# Fitting a minibinder to a COQ10 START domain

A tryptophan, set in a loop between a proline and an arginine, is the most distinctive residue of this site on the Coenzyme Q-binding protein COQ10 START domain-containing protein from a Chloroflexota bacterium. The structures and effects described here were computed, not measured, and real binding may differ.

Target sequence: MDTSIERTVRADPRKVFGLVAAVEDWPRILPHYRWVRILASDDLHVRTVEMAARRDVIGPLAFPLRWTAVERIYPAEARIEFEHIGGVTRGMRVAWTISPSATDGSMLLVRIRHVFEPRWPVPDRLVRAVVGEYFVNGVARRTLRRVAELAQRPS

Starting minibinder, 90 residues: DKEDLEFIKFLIQFLLPQLAKYILKKATTSEDKKEFLKLVNKFLYEIDEFEEASANNDDDDDDEEEKFLKIFFRFLLKLLKFLKKIKKKQ

Structure prediction before any mutation:
């Protein structure tokens, strides 16, 4: 699976970057995040994190999902990466990028790319149906929407 | 077999939400829907605690598989009992 979601945002790129990079604040600012725990910090730009979210399924039913990832922060490139090293999504790579909008110079394009090649011999369409539905649509798209909303608020 | 356990957990993550949607559509009363939600949420809480405990203790990978399967089997028995109950009401 290699898929991207994106959203156009009218905001300061530094504010968007800061919201994404400070994952320890995500449970406070993202209602679908239950907790985030910093397991190790090797330097300012590389951390091992454990993240737990909930995915709405139907009505009040929300399923917990948790994973361990290495977060890598590239400020000069306006890029934040997550490599999943534990949980059911182990092996997934996630990249946030923030760039000027090609169609409106007053706006940013915030993009999240998910790449997941499971070790098991499963068809790509099944991986998209599972990971695309329950992680990308259930977690990541909500994160992107909320980050966009918060970034557009007056400080 | 750690990779097989991870594959089983991956399948449960996909199949259980679909099964839950189906069962909620079949439940006819608010009380039955609330009972089902409690059953599923208790199972999901137990899995979450088990996985947190396993992450902090990396001993006994074979025991991890057995413990996970015991939690899942217990949930499955409770689910079947619930389904039998709501089928009788129809």
């Amino acid at each position: 699976m290699d898929t991207s979601i994106e959203r156009t945002v009218r905001a300061d790129p530094r504010k968007v970057f800061g919201l994404v990079a400070a994952v320890e604040d995500w449970p406070r600012i993202l209602p679908h995040y239950r907790w985030v725990r910093i397991l190790a910090s090797d330097d300012l730009h590389v951390r091992t994190v454990e993240m737990a979210a909930r995915r709405d399924v139907i009505g009040p039913l929300a399923f917990p999902l948790r994973w361990t990832a290495v977060e890598r922060i590239y400020p000069a490139e306006a890029r934040i990466e997550f490599e999943h090293i534990g949980g059911v999504t182990r092996g997934m790579r996630v990249a946030w990028t923030i760039s000027p909008s090609a169609t409106d110079g007053s706006m940013l394009l915030v993009r999240i790319r998910h790449v997941f090649e499971p070790r098991w011999p499963v068809p790509d369409r099944l991986v998209r149906a599972v990971v695309g539905e329950y992680f990308v649509n259930g977690v990541a798209r909500r994160t992107l929407r909320r980050v966009a909303e918060l970034a557009q608020r007056p400080s | 077999d750690k990779e097989d356990l991870e594959f089983i957990k991956f399948l449960i993550q996909f199949l259980l939400p679909q099964l839950a949607k189906y069962i909620l559509k079949k439940a006819t009363t608010s009380e039955d829907k609330k009972e089902f939600l409690k059953l599923v949420n208790k199972f999901l809480y137990e899995i979450d605690e088990f996985e947190e405990a396993s992450a902090n203790n990396d001993d006994d990978d074979d025991d991890e598989e057995e413990k996970f399967l015991k939690i899942f089997f217990r949930f499955l028995l409770k689910l079947l009992k619930f389904l039998k109950k709501i089928k009788k009401k129809q």

At the outset, the binder's first helix lay against target Trp120, Val88 and Tyr134, while its second covered target Leu61, Phe63 and Pro64. Each round altered the template, meaning the best design so far, and was judged against it.

## Round 1: Glu3Arg and Pro17Ser

Computed against the template, Glu3Arg with Pro17Ser was negative for binding. In the binder's first helix, Glu3 had formed a salt bridge with target Arg119, and Pro17 had packed on target Val57 and Tyr134. The variant could not be placed with confidence. Charge repulsion and the loss of a nonpolar ring were both plausible causes, but the pairing did not separate them. Neither change was kept.

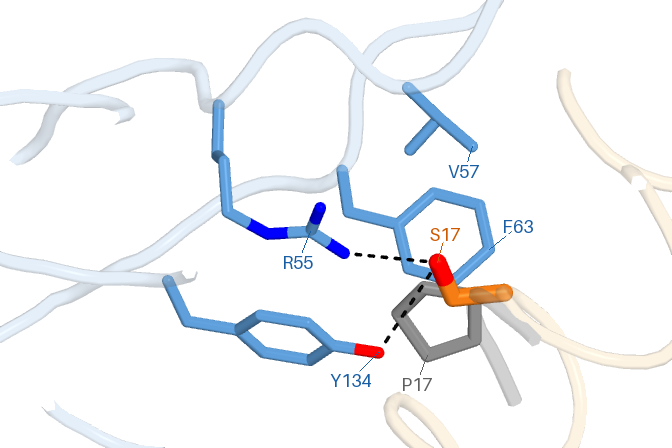
Pro17Ser, with the old side chain in gray, the new one in orange, and target Arg55, Val57, Phe63 and Tyr134 in blue. These views use one predicted model apiece and draw its polar contacts as dashes; the text follows the consensus of the predictions, so the two can differ.

## Round 2: Phe7Met

Relative to the template, Phe7Met weakened the predicted association with the target. Binder Phe7 had rested on Trp120 and Val122 in a target loop, and no reliable binding geometry emerged for its replacement. Methionine is hydrophobic but flexible, so this patch may have favored a flat, rigid ring. Phe7 stayed.

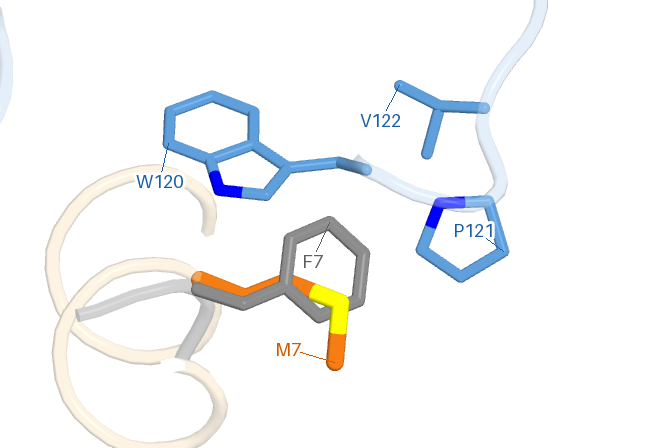
Phe7Met beside target Trp120, Pro121 and Val122.

## Round 3: Phe7Ser and Pro17Lys

The variant carrying Phe7Ser and Pro17Lys was predicted to be a far worse binder than the template. Its position on the target was uncertain. Polar side chains had replaced both the ring facing target Trp120 and the ring facing target Tyr134, probably removing two hydrophobic supports at once. Their separate costs were unknown, and the pair was discarded.

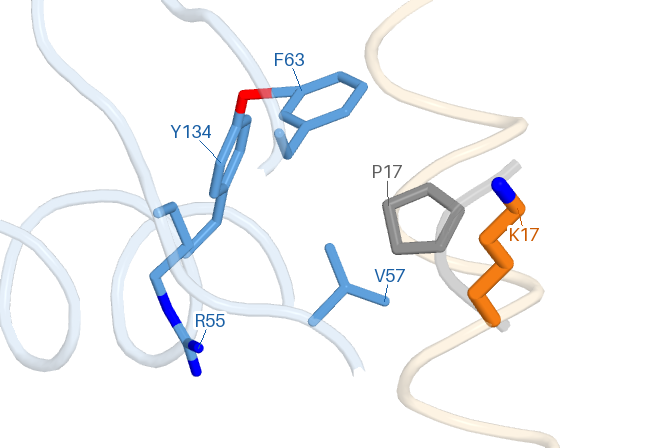
Pro17Lys near target Arg55, Val57, Phe63 and Tyr134.

## Round 4: Leu44Trp

What Leu44Trp did to modelled binding was improve it greatly. In the binder's second helix, Leu44 had packed on target Phe63 and Pro64. Tryptophan kept those partners, reached target Arg34 and Ala62, and hydrogen-bonded to the Ala62 backbone. Its indole offers both a broad face and an NH donor, which probably suited a strand presenting nonpolar side chains beside an available carbonyl.

The binder also shifted. Its Ala20 and Phe36 met target Leu61, while its Leu37 left that residue and its Glu3 lost the salt bridge to target Arg119. This variant became the template.

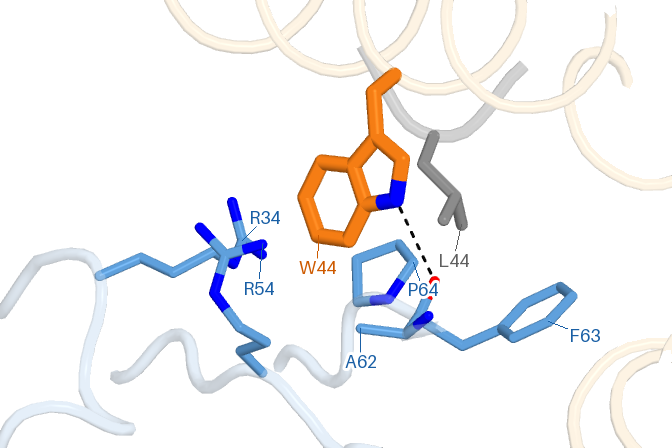
Leu44Trp with target Arg34, Arg54, Ala62, Phe63 and Pro64, the old binder laid onto the new pose.

## Round 5: Glu65Met

Glu65Met was strongly negative for computed binding compared with the template. Glu65, in the binder's third helix, had formed a salt bridge with target Arg90. Uncharged methionine could not do so, and the variant had no dependable pose. The charge pair had probably helped hold this helix in place, and the glutamate was retained.

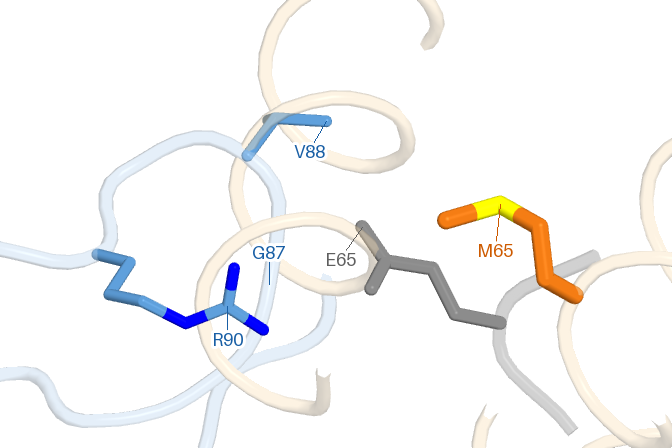
Glu65Met near target Gly87, Val88 and Arg90, the variant laid onto the earlier design's pose.

## Round 6: Pro17Ala

Relative to the template, Pro17Ala loosened the predicted association. Binder Pro17 now packed on target Phe63 and Tyr134, whereas alanine only grazed them and Val57. Some contacts appeared elsewhere, but the salt bridge from binder Glu6 to target Arg90 and the hydrogen bond from binder Gln18 to target Tyr134 disappeared.

Alanine normally suits a helix better than proline does. Here the proline ring, or the bend it can impose, seemed to matter more, a reading consistent with the serine and lysine variants. Pro17 remained.

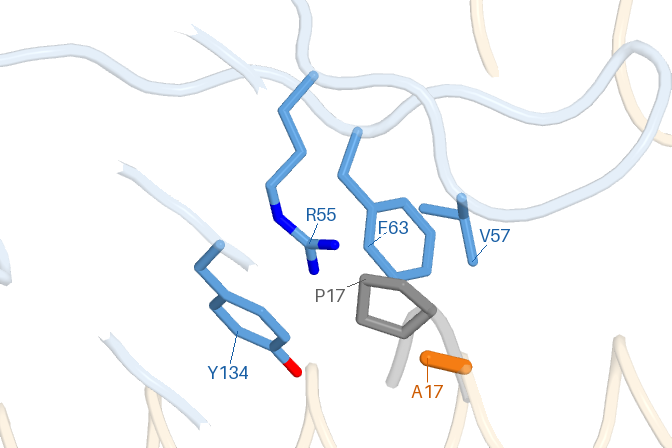
Pro17Ala among target Arg55, Val57, Phe63 and Tyr134.

## Round 7: Phe10Leu

The Phe10Leu variant was expected to bind about as well as the template. Binder Phe10 had packed on target Trp120, Val130 and Val131. Leucine kept the first two and exchanged Val131 for Val88. Hydrophobic bulk apparently sufficed here without an aromatic ring, but there was no gain to carry forward.

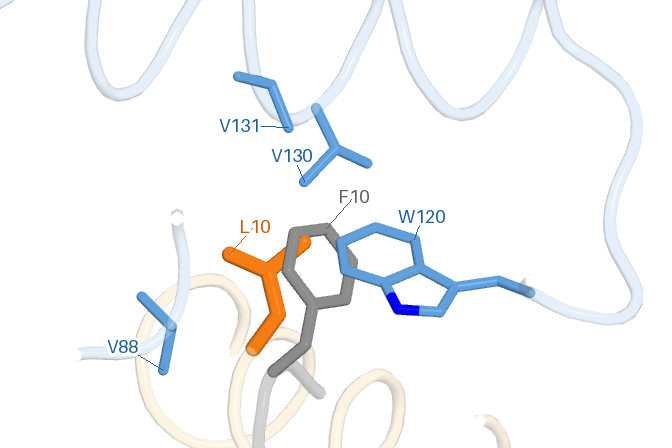
Phe10Leu with target Val88, Trp120, Val130 and Val131.

## Round 8: Val40Phe

The predicted effect of Val40Phe was to reduce binding sharply from the template's level. Val40, in the binder's second helix, had packed on target Leu61. With phenylalanine there, no trustworthy complex was obtained. The ring may have crowded the target or the binder's own helices, although no contacts were available to confirm this. Valine was kept.

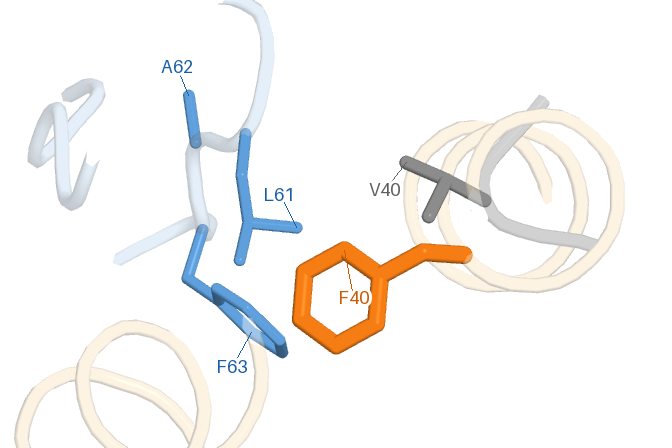
Val40Phe near target Leu61, Ala62 and Phe63, the variant laid onto the earlier design's pose.

## Round 9: Lys9Leu and Phe72Trp

Computed against the template, Lys9Leu with Phe72Trp was positive for binding. Binder position 9 only brushed target Val88, both before and after. In the binder's third helix, Phe72 had packed on target Pro64, and tryptophan extended this contact to Phe63. A few interactions lapsed, including that of binder Leu16 with target Phe63.

The larger ring may have covered the strand better, and removing a lysine may have helped near target Arg90. Neither change was tested alone, and both entered the template.

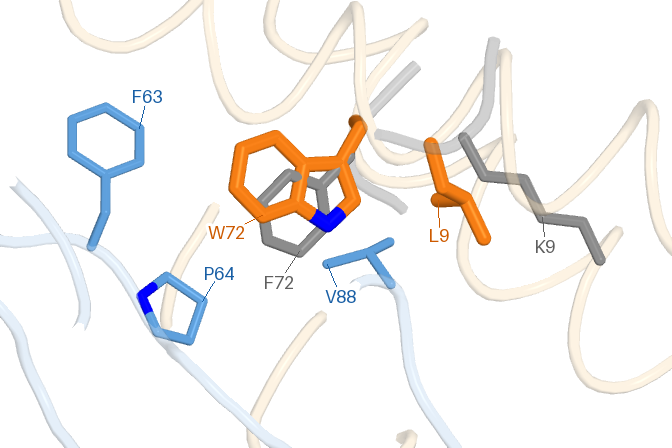
Phe72Trp and Lys9Leu with target Phe63, Pro64 and Val88.

## Round 10: Lys2Leu

Relative to the template, Lys2Leu did not appreciably alter the modelled association. Lys2, at the tip of the binder's first helix, had no lasting target contact, and leucine merely skimmed target Arg90. Binder Glu6 and Phe7 gained packing on target Arg90 and Pro121, respectively, without evident benefit. The position seemed too peripheral to matter much, and the template stood.

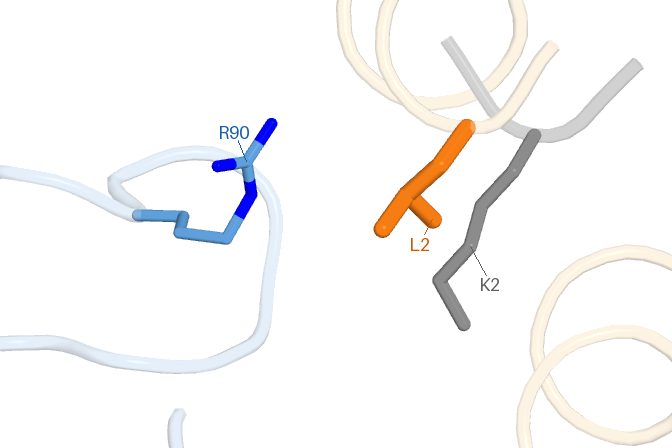
Lys2Leu near target Arg90.

## Round 11: Gln13Met

The Gln13Met variant was predicted to be a better binder than the template. Binder Gln13 had packed on target Val88 and made a backbone hydrogen bond to target Tyr134. Methionine preserved both interactions and also packed on the tyrosine. Similar in length to glutamine but lacking its polar amide, it probably suited these hydrophobic surroundings better.

Nearby contacts rearranged, with binder Glu6 gaining target Val88 as binder Phe10 lost it. Met13 was carried forward.

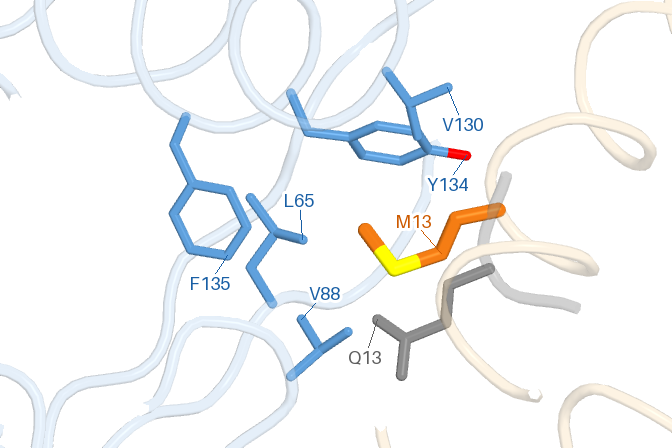
Gln13Met among target Leu65, Val88, Val130, Tyr134 and Phe135.

## Round 12: Phe10Met

Phe10Met did essentially nothing to predicted binding relative to the template. Binder Phe10 by now touched target Trp120, Val122, Leu126, Val127, Val130 and Val131. Methionine retained only Trp120, Val122 and Val130, so the contacts alone did not explain the even result. Like leucine, it kept Trp120 and Val130, which may have been the partners that mattered. Phe10 stayed.

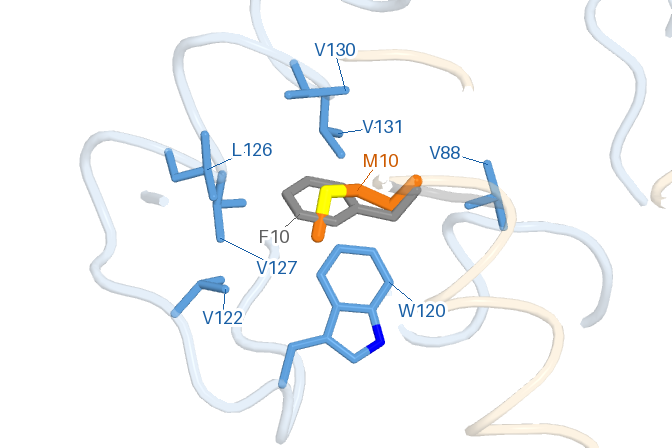
Phe10Met with target Val88, Trp120, Val122, Leu126, Val127, Val130 and Val131.

## Round 13: Phe36Val

Compared with the template, Phe36Val was negative for computed binding. Phe36, in the binder's second helix, had packed on Pro60 in a target loop. Valine made no steady contact, presumably for lack of reach. Binder Lys21 and Glu51 found new partners, but binder Phe68 lost target Pro64 and binder Trp72 lost target Tyr134. The change was dropped.

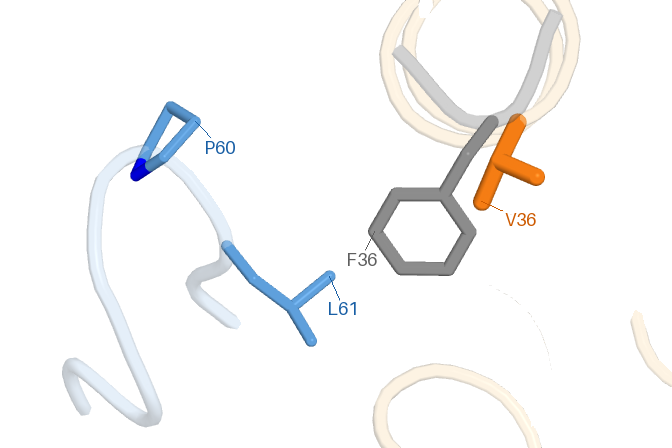
Phe36Val beside target Pro60 and Leu61.

## Round 14: Ser30Lys

Relative to the template, Ser30Lys left the expected association about the same. Neither side chain, in the binder's second helix, made stable contact with the target. The added charge probably faced solvent, and it was not adopted.

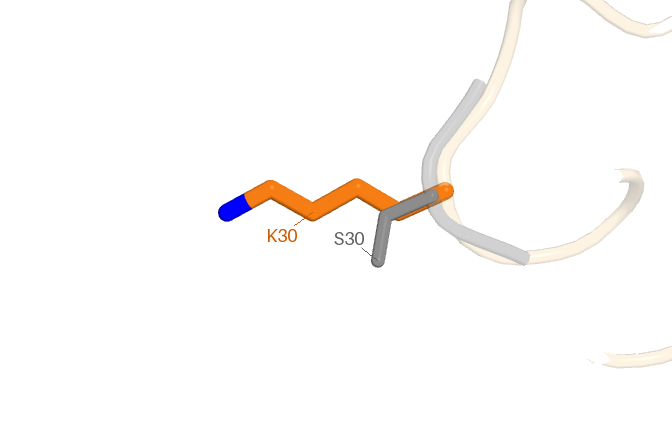
Ser30Lys, with no target residue close enough to be drawn.

## Round 15: Phe36Leu and Ala55Arg

The variant with Phe36Leu and Ala55Arg was modelled as a worse binder than the template. Leucine, like valine, lost target Pro60. Binder Ala55 had scarcely met target Arg37, whereas arginine packed on it and made a backbone hydrogen bond, though this brought like charges together. Binder Phe68 and Trp72 lost the same contacts as in round 13. That resemblance pointed toward position 36, but the arginine's contribution was not isolated. Neither change was kept.

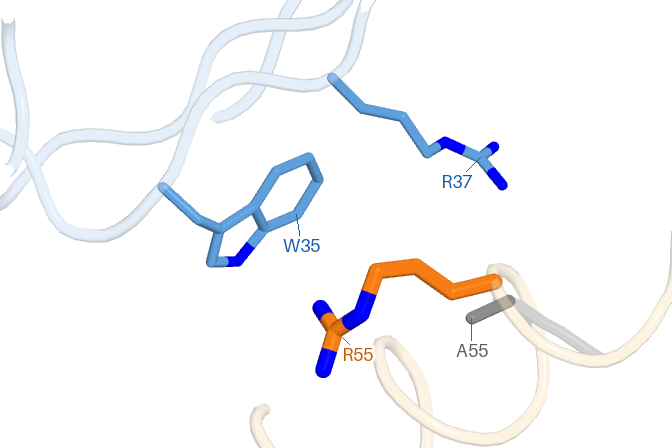
Ala55Arg near target Trp35 and Arg37.

## The resulting design

The best design was that of round 11, carrying Lys9Leu, Gln13Met, Leu44Trp and Phe72Trp. Its interface was confidently modelled, and it was predicted to bind far better than the starting design.

Final sequence: DKEDLEFILFLIMFLLPQLAKYILKKATTSEDKKEFLKLVNKFWYEIDEFEEASANNDDDDDDEEEKFLKIWFRFLLKLLKFLKKIKKKQ

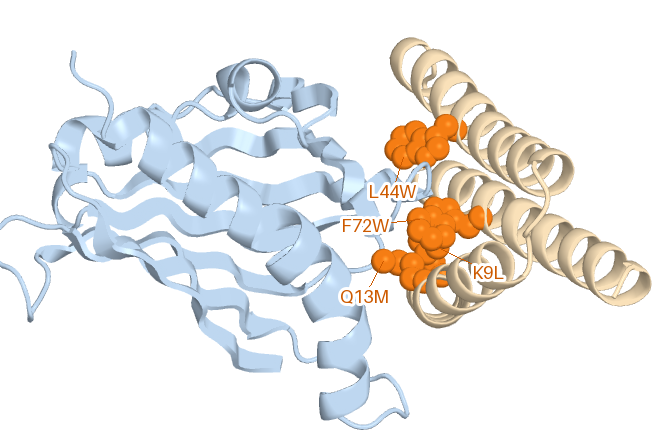
The final complex, with the target in pale blue, the binder in pale orange, and side chains that differ from the start as orange spheres.

## What the target wanted from a binder

The predictions favored broad aromatic coverage of the target from Pro60 to Pro64. Binder Trp44, which combined packing with a hydrogen bond to the Ala62 backbone, gave the largest gain. Phenylalanine suited binder position 36, and tryptophan at 72 helped in company with leucine at 9.

Along the binder's first helix, they favored Phe7 against target Trp120, and Met13 and Pro17 against target Tyr134. Binder position 10 accepted phenylalanine, leucine or methionine, while positions 2 and 30 were indifferent to the changes tried. Around this hydrophobic center, binder Glu6, Glu51 and Glu64 paired with target Arg90, Arg34 and Arg66, respectively.

The predictions argued against giving up the rings at binder positions 7, 17 and 36, replacing Glu65 with a nonpolar residue, or putting a bulky ring in place of Val40.